# An antibody against RaiA: reading the interface

A methionine lies midway along an exposed strand of the target, between two leucines on one side and an alanine and two glutamates on the other. The target is RaiA, a ribosome-associated translation inhibitor from a Bacteroidota bacterium. All structures and changes in binding here come from computation, not measurement.

Target sequence: MVKLNVKNLKEIDEAPAREKLTEWAEKEQQFLERLFKNYGKELTFEIIINKSSATYTVSASLNMRSKTLLMAEEDRDVLTAAHKLFDLFRQEAKKQKELERKDYLYKRKR

Starting antibody Fv: VH: QVQLQQPGAELVKPGASVKLSCKASGYTFTDYSIHWVKQRPGRGLEWIGRIRPDNGNTAYNEKFKSKATLTVDKPSSTAYMALSSLTSADSAVYYCARIRRYYYRGFDYWGQGTTLTVSS VL: QAVVTQESALTTSPGETVTLTCRSSTGAIELGNFANWVQEKPDHLFTGLIGGVDNRFPGVPARFSGSLIGDKAALTITGGQTEDEAIYFCALWYNTLRVFGGGTKLTVL

In silico complex, binder last:
């Protein structure tokens, strides 16, 4: 189970951008649901939007067993920031899950 | 090995300007933002601002917006902070530190600092 | 604006576990504040320990761990050693602004 939580969506000035970000967040949540199907822990995928001056920061987190995966990207265009962030977040989630699997197997052999 | 090399000391007169350097080596310069931090004796740390070498974008603490200007020279992997209109309040140790883009947003490596003395 | 508060000093002994805390004047510390910890040793030697609340940087000893506890961020040293005597700063992010705590001087006797 991967619960999606999007905070501060109202920080995005333009409604079409808010809608597109929500669509992308839901697609990422569906990817994470498949990746963590039999993980045995309820995960929260949280996205936080912040704006300061003319710059958006998009942050994403996933509360995995070994650690909280936590990343951010900044851009003047919130969708550019989100696109770059989600692409890397997906890759990093896969990598971290594999590291947890290897660590679990190592401990059982000891 | 990762290094952020800073000159040990700078001595300048009030009203002058100074340009502090931070030469990076041992890593891909454009993968990390460079941050500048001020430390005065008996005081904590103050974040001044940061610059992204990949695109030149800056962000500043409002307190330092009129005092500091951040730049980079990508070919030499060097970050600079120019401080203007110096007063005795600007006497401090100035560090550069790096934060990896995207990941966890913490300062992992620090320079040894430049001690700036503003003296008449 | 935001004030980040830490214990001014703590004392521990070799082999003991000690927890340093970091509090935000704006409320409970959340993941979006990217709590991070830095160690200062004599002669202005700064070393990053932890970023993103609990992510230990490469080369940092496993006895250092980070967490969120209640409304605060925490740095726990499990089985402290004499070389851990230092000043420890936390830093919190508020959008683009970074604010450091006042630092905790840890003495190991």
């Amino acid at each position: 189970m991967v619960k999606l939580n999007v905070k501060n969506l109202k920080e995005i000035d333009e409604a079409p951008a808010r809608e597109k970000l929500t669509e992308w967040a839901e697609k990422e949540q569906q990817f994470l649901e498949r990746l963590f199907k039999n993980y045995g822990k309820e995960l929260t995928f949280e996205i936080i939007i912040n704006k300061s001056s003319a710059t958006y920061t998009v942050s994403a987190s996933l509360n995995m067993r070994s650690k909280t995966l936590l990343m951010a990207e900044e851009d003047r265009d919130v969708l550019t920031a989100a696109h770059k962030l989600f692409d890397l977040f997906r890759q990093e989630a896969k990598k971290q899950k594999e590291l947890e699997r290897k660590d679990y197997l190592y401990k059982r052999k000891r | 090995q990762v290094q952020l090399q800073q000159p040990g000391a700078e001595l300048v007169k009030p009203g002058a300007s100074v340009k502090l350097s931070c030469k990076a080596s041992g890593y891909t310069f454009t993968d990390y933002s460079i941050h500048w931090v001020k430390q005065r004796p008996g005081r904590g740390l103050e974040w001044i601002g940061r610059i992204r070498p990949d695109n030149g974008n800056t962000a500043y603490n409002e307190k330092f917006k009129s005092k500091a200007t951040l730049t980079v020279d990508k070919p030499s992997s060097t970050a600079y902070m120019a401080l203007s209109s110096l007063t005795s309040a600007d006497s401090a140790v100035y560090y550069c530190a790096r934060i990896r883009r995207y990941y966890y947003r913490g300062f992992d490596y620090w320079g040894q600092g430049t001690t700036l003395t503003v003296s008449s | 604006q935001a004030v980040v508060t830490q214990e001014s000093a703590l004392t521990t002994s070799p082999g003991e576990t000690v927890t340093l805390t970091c509090r935000s004047s704006t409320g409970a510390i959340e993941l979006g504040n990217f709590a991070n910890w830095v160690q200062e040793k004599p002669d202005h030697l700064f070393t990053g320990l932890i970023g993103g609340v609990d992510n230990r940087f490469p080369g940092v000893p496993a006895r250092f761990s980070g967490s969120l506890i209640g409304d605060k961020a925490a740095l726990t040293i499990t089985g402290g050693q004499t070389e851990d005597e230092a000043i420890y700063f936390c830093a919190l992010w508020y959008n683009t602004l970074r604010v450091f705590g006042g630092g905790t001087k840890l003495t190991v006797l």

HC and LC mark the antibody's heavy and light chains, and numbering runs sequentially along each chain. Each design is made from, and compared with, the parent sequence, meaning the best so far.

## Design 1

Q: Can isoleucine in place of both HC Arg105 and LC Gly32 be regarded as beneficial for predicted binding?

A: No, it is strongly detrimental. In CDR-H3, Arg105 packs on target Ala72 and forms a salt bridge with Glu74, whereas isoleucine makes no lasting contact. LC Ile32 in CDR-L1 packs on target Ile48, which glycine only grazes, but HC Tyr104 loses its packing on target Leu70. Either mutation could be responsible.

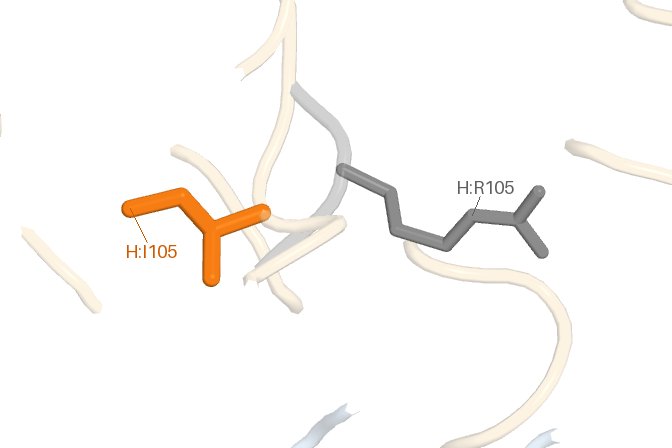
Isoleucine (orange) in place of HC Arg105 (gray), with the old binder overlaid on the new pose; target residues, blue in close-ups, are too distant to appear. Here and below, any dashes link polar atoms that lie close in one sampled model; some don't hold up in repeat predictions, and the text doesn't count them.

## Design 2

Q: With aspartate in place of HC Tyr103 and phenylalanine in place of LC Glu30, is the antibody expected to bind worse?

A: Yes, much worse, and it cannot be placed reliably. Tyr103 in CDR-H3 packs on target Met71 and Glu92 and hydrogen-bonds to the latter, which aspartate might repel. Phenylalanine cannot keep the salt bridge from Glu30 in CDR-L1 to target Lys7.

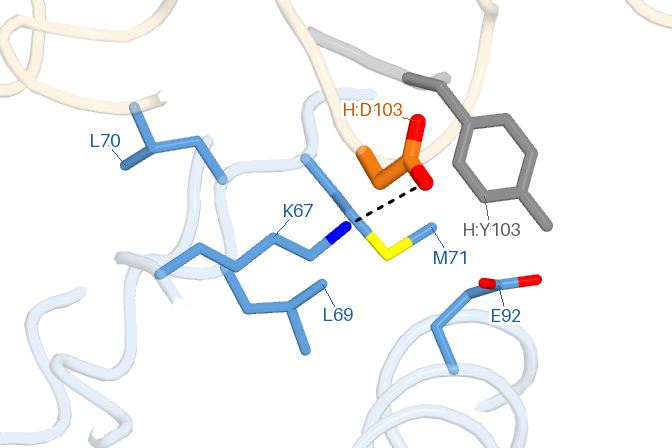
Aspartate in place of HC Tyr103, with target Leu70, Met71 and Glu92.

## Design 3

Q: Is predicted binding worse or better with methionine in place of LC Gly52?

A: Far worse. This CDR-L2 glycine just brushes target Leu70, and the variant has no dependable pose. There may be no room for a long side chain, or the loop may need glycine's backbone freedom.

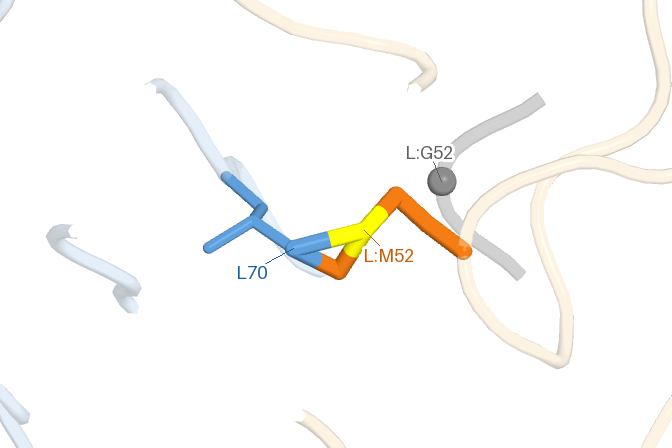
Methionine in place of LC Gly52, with target Leu70.

## Design 4

Q: Summarise the predicted consequence of arginine in place of HC Tyr104 and alanine in place of LC Leu31.

A: Greatly reduced binding, with an uncertain pose. Tyr104 in CDR-H3 hydrogen-bonds to target Lys67, packs on Leu69 and Leu70, and pairs with the Leu70 backbone. Leu31 in CDR-L1 covers target Thr68 and Leu70. Both mutations plausibly weaken the nonpolar packing over this strand.

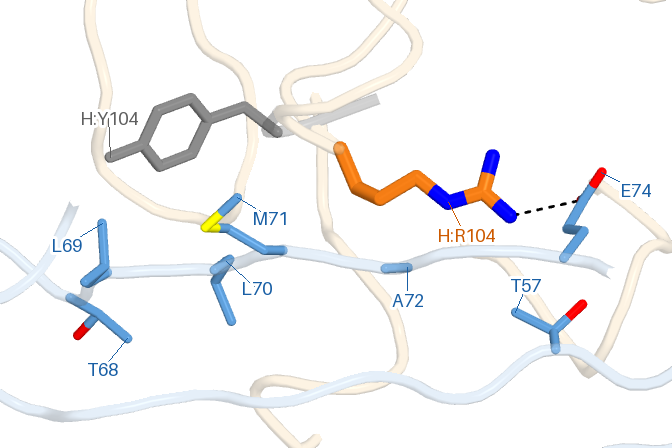
Arginine in place of HC Tyr104, with target Leu69, Leu70 and Met71.

## Design 5

Q: Does histidine in place of LC Arg98 cost us any predicted binding?

A: No, it gains a great deal, and this becomes the parent sequence. Arg98 in CDR-L3 hardly reaches target Glu74, and histidine has no stable contact, so the benefit appears indirect. HC Arg52 gains a salt bridge to target Glu74, while HC Arg105 loses its own, along with its packing on target Ala72. LC Asp54 now packs on and hydrogen-bonds to target Thr68. Thinning a crowd of positive charges may let the loops settle better.

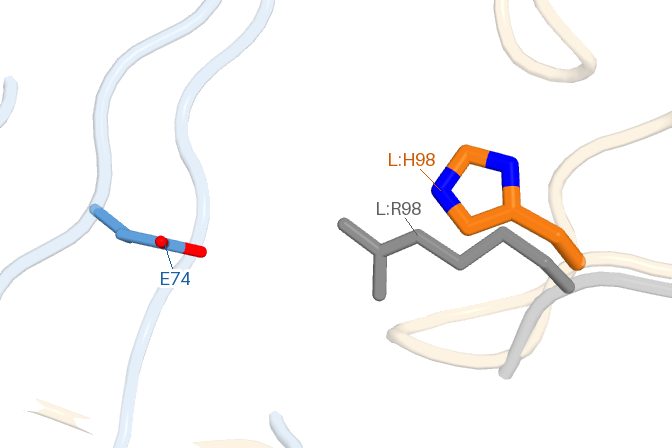
Histidine in place of LC Arg98, with target Glu74.

## Design 6

Q: Can lysine in place of HC Arg50 and proline in place of HC Arg105 be regarded as beneficial for modelled binding?

A: Yes, and both are carried forward. Lys50 in CDR-H2 keeps the salt bridge to target Glu74. Position 105 only skims the target before and after, so proline may act by stiffening CDR-H3. HC Arg52 gains packing and a backbone hydrogen bond at target Glu74, and HC Tyr102 trades target Met71 for Lys84. HC Tyr103 gives up its packing on target Leu88 and its hydrogen bond to Glu92. Neither mutation can be credited alone.

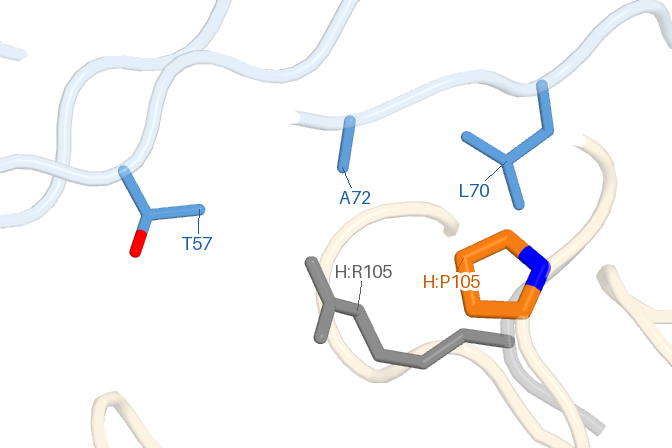
Proline in place of HC Arg105, with target Thr57, Leu70 and Ala72.

## Design 7

Q: Is the variant with glycine in place of HC Tyr103 predicted to bind worse?

A: Yes, far worse, and no convincing pose emerges. Glycine removes the ring that lies against target Met71 and Glu92 and may also loosen the loop. As a lone mutation, it points directly to the importance of this position.

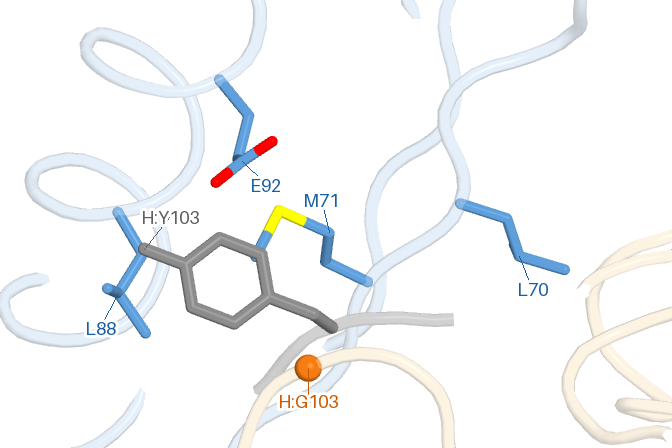
Glycine in place of HC Tyr103, with target Met71, Leu88 and Glu92.

## Design 8

Q: Is computed binding worse or better with threonine in place of LC Leu31 and aspartate in place of LC Asn55?

A: Much worse, with the pose left in doubt. Leu31 packs on target Thr68, and threonine is shorter and more polar. Asn55 in CDR-L2 hydrogen-bonds to target Lys67. Aspartate might seem a natural partner for lysine, but this combination shows no benefit from it.

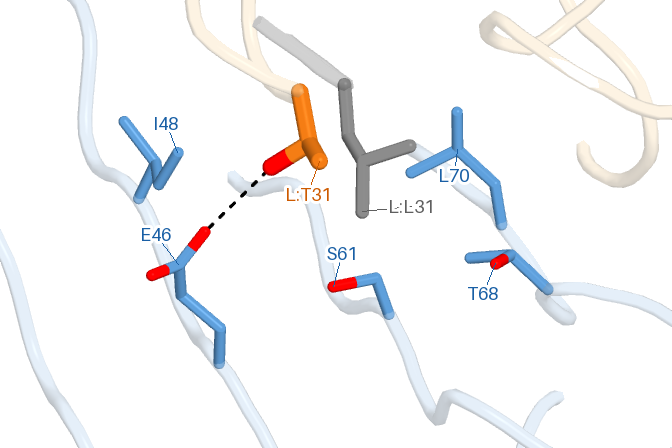
Threonine in place of LC Leu31, with target Ser61, Thr68 and Leu70.

## Design 9

Q: Summarise the expected effect of leucine in place of HC Tyr104 and histidine in place of LC Asn95.

A: Sharply reduced binding, and the pose shifts. In the parent sequence, Tyr104 packs on target Lys67, Leu69 and Glu92 and hydrogen-bonds to Glu92. Leucine keeps only the backbone bond to target Leu70. His95 in CDR-L3 packs on target Ile48 and Asn50, where asparagine makes only glancing contact. HC Tyr102 regains target Met71 but loses Lys84 and its hydrogen bond to Glu73. The new packing seems not to repay these losses.

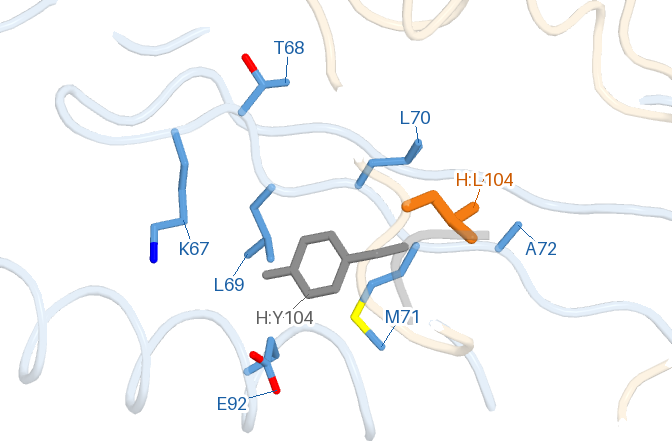
Leucine in place of HC Tyr104, with target Lys67, Leu69, Leu70 and Glu92.

## Design 10

Q: Does tyrosine in place of HC Lys50, with glutamine in place of LC Asp54, cost any predicted binding?

A: Yes, a great deal is lost, and the antibody has no reliable placement. Tyrosine cannot form the salt bridge to target Glu74. Asp54 in CDR-L2 hydrogen-bonds to both the backbone and side chain of target Thr68, an arrangement that the longer, neutral glutamine may not fit.

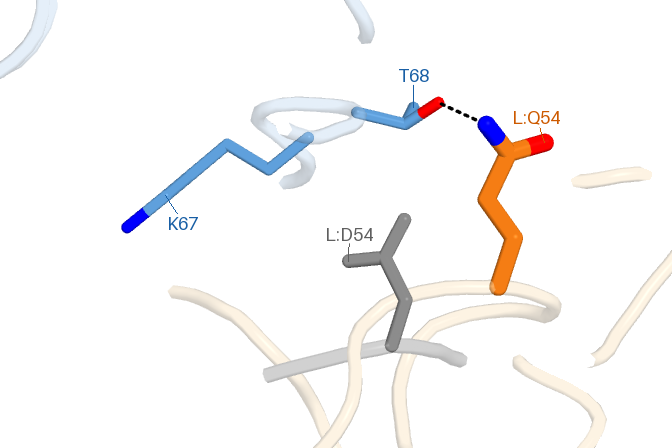
Glutamine in place of LC Asp54, with target Lys67 and Thr68.

## Design 11

Q: Can phenylalanine in place of HC Tyr104 and isoleucine in place of LC Leu31 be regarded as beneficial for predicted binding?

A: No, they are highly detrimental. Lacking the hydroxyl that bonds to target Glu92, Phe104 also loses tyrosine's packing and merely grazes Leu70. Ile31 packs on target Leu70 instead of Thr68. HC Arg52 and Tyr102 lose hydrogen bonds to target Glu74 and Glu73, respectively, suggesting that even conservative changes can spread across this interface.

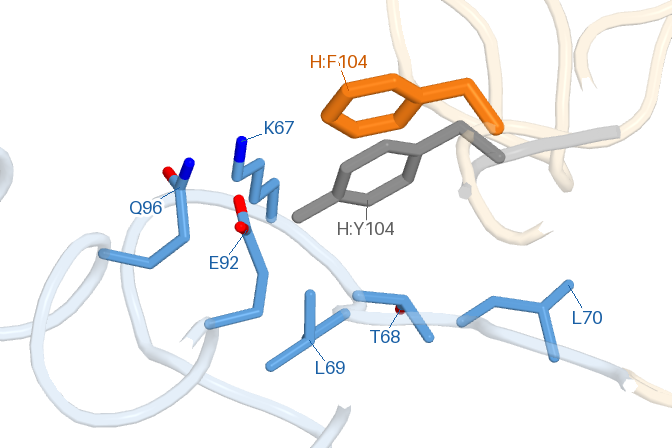
Phenylalanine in place of HC Tyr104, with target Lys67, Leu69, Leu70 and Glu92.

## Design 12

Q: With phenylalanine in place of HC Tyr103 and asparagine in place of LC Asp54, is the antibody predicted to bind worse?

A: Yes, far worse. Phe103 preserves the packing on target Met71 and Glu92. Asn54 still rests on target Thr68 but loses both hydrogen bonds. That makes the missing carboxylate the likelier cause, though it is not tested alone.

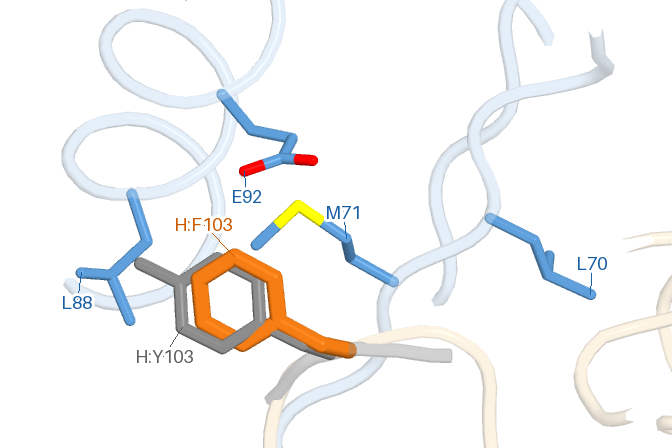
Phenylalanine in place of HC Tyr103, with target Met71, Leu88 and Glu92.

## Design 13

Q: Is modelled binding worse or better with lysine in place of HC Arg101 and glycine in place of LC Leu31?

A: Much worse, with no trustworthy pose. Arg101 in CDR-H3 forms a salt bridge with target Glu73, and lysine retains the charge. Glycine leaves no side chain to pack on target Thr68, which may be the greater loss.

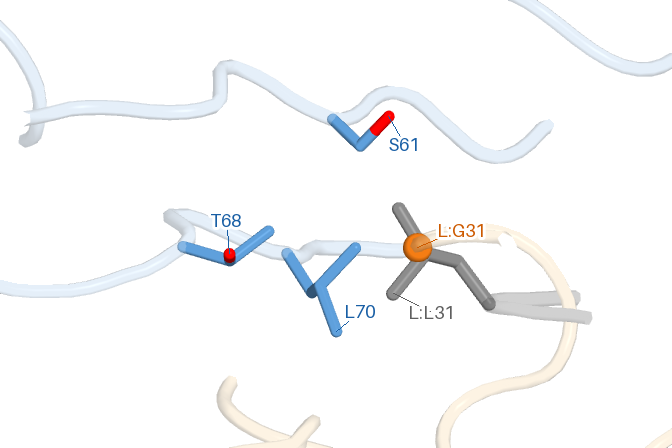
Glycine in place of LC Leu31, with target Ser61, Thr68 and Leu70.

## Design 14

Q: Summarise the predicted consequence of isoleucine in place of HC Tyr102 and leucine in place of LC Phe34.

A: Greatly reduced binding. Ile102 in CDR-H3 keeps the backbone bond to target Ala72 and the packing on Glu73 and Leu88. It adds target Met71 but loses Lys84 and the hydrogen bond to Glu73. In CDR-L1, Phe34 spans target Ser59, Leu70 and Ala72, while leucine reaches only Leu70. Although LC Leu31 picks up target Ser61, broad rings seem to suit this surface better.

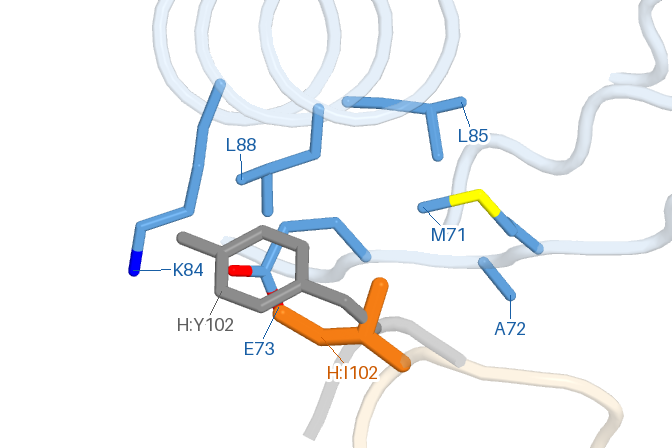
Isoleucine in place of HC Tyr102, with target Met71, Glu73, Lys84 and Leu88.

## Design 15

Q: Does glycine in place of HC Arg52, with phenylalanine in place of HC Tyr102, cost any expected binding?

A: Yes, the loss is large and the pose unresolved. Arg52 in CDR-H2 forms a salt bridge with target Glu73 and holds Glu74 through packing and a backbone hydrogen bond. Tyr102 also hydrogen-bonds to target Glu73, so the pair probably strips this glutamate of two partners at once.

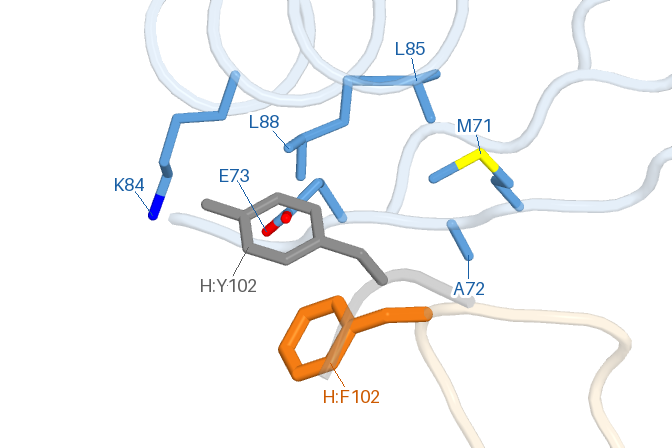
Phenylalanine in place of HC Tyr102, with target Glu73, Lys84 and Leu88.

## Design 16

Q: Can asparagine in place of HC Arg101 and glycine in place of LC Thr96 be regarded as beneficial for predicted binding?

A: Yes, and both are kept. Neither new residue holds a lasting contact, so the salt bridge from position 101 to target Glu73 and the hydrogen bond from position 96 in CDR-L3 to target Ser52 disappear. HC Arg52 also loses its packing and backbone bond at target Glu74. LC Asn95 gains a backbone hydrogen bond to target Ser52, perhaps because glycine frees the loop. The contacts do not fully explain the gain.

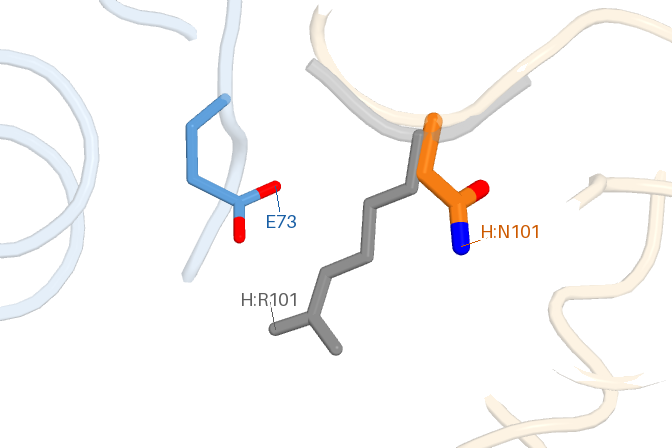
Asparagine in place of HC Arg101, with target Glu73.

## What this target wants

Design 16 is the best overall, with a confidently modelled interface and far better predicted binding than the start. It carries HC Lys50, Asn101 and Pro105, and LC Gly96 and His98.

Final sequence: VH: QVQLQQPGAELVKPGASVKLSCKASGYTFTDYSIHWVKQRPGRGLEWIGKIRPDNGNTAYNEKFKSKATLTVDKPSSTAYMALSSLTSADSAVYYCARIRNYYYPGFDYWGQGTTLTVSS VL: QAVVTQESALTTSPGETVTLTCRSSTGAIELGNFANWVQEKPDHLFTGLIGGVDNRFPGVPARFSGSLIGDKAALTITGGQTEDEAIYFCALWYNGLHVFGGGTKLTVL

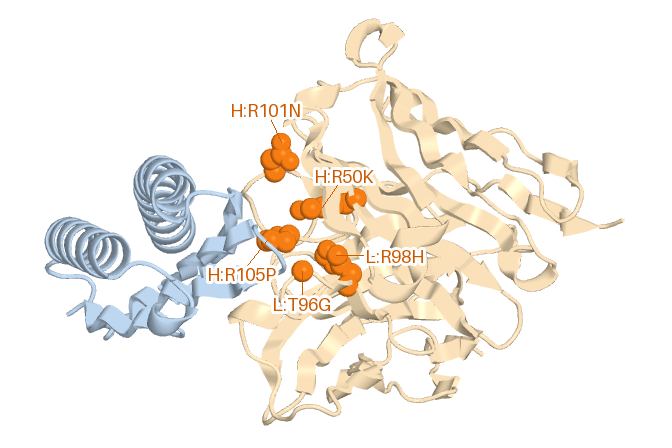
The final complex, with the target pale blue, the binder pale orange and the side chains that differ from the start as orange spheres.

The predictions favor three tyrosines at HC 102 to 104. Their backbone pairs with target Leu70 and Ala72, while their rings cover target Leu69, Met71, Lys84, Leu88 and Glu92. Beside them, LC Phe34 supplies a broad ring over target Leu70, and LC Leu31 a nonpolar contact with Thr68.

Around this core, the models favor positive charges at HC 50 and 52 for target Glu74 and Glu73, and aspartate at LC 54 for target Thr68. LC Glu30 and Asn55 meet target Lys7 and Lys67, and LC Trp93 and Asn95 rest on target Asn50. Since most mutations come in pairs, these individual preferences remain inferences.

The clearest things to avoid, according to the predictions, are bulk at LC 52, loss of the side chain at HC 103 and arginine at LC 98. Shrinking the core rings also appears unfavorable. Nor does every salt bridge need saving: the best design does without those from HC 101 and 105.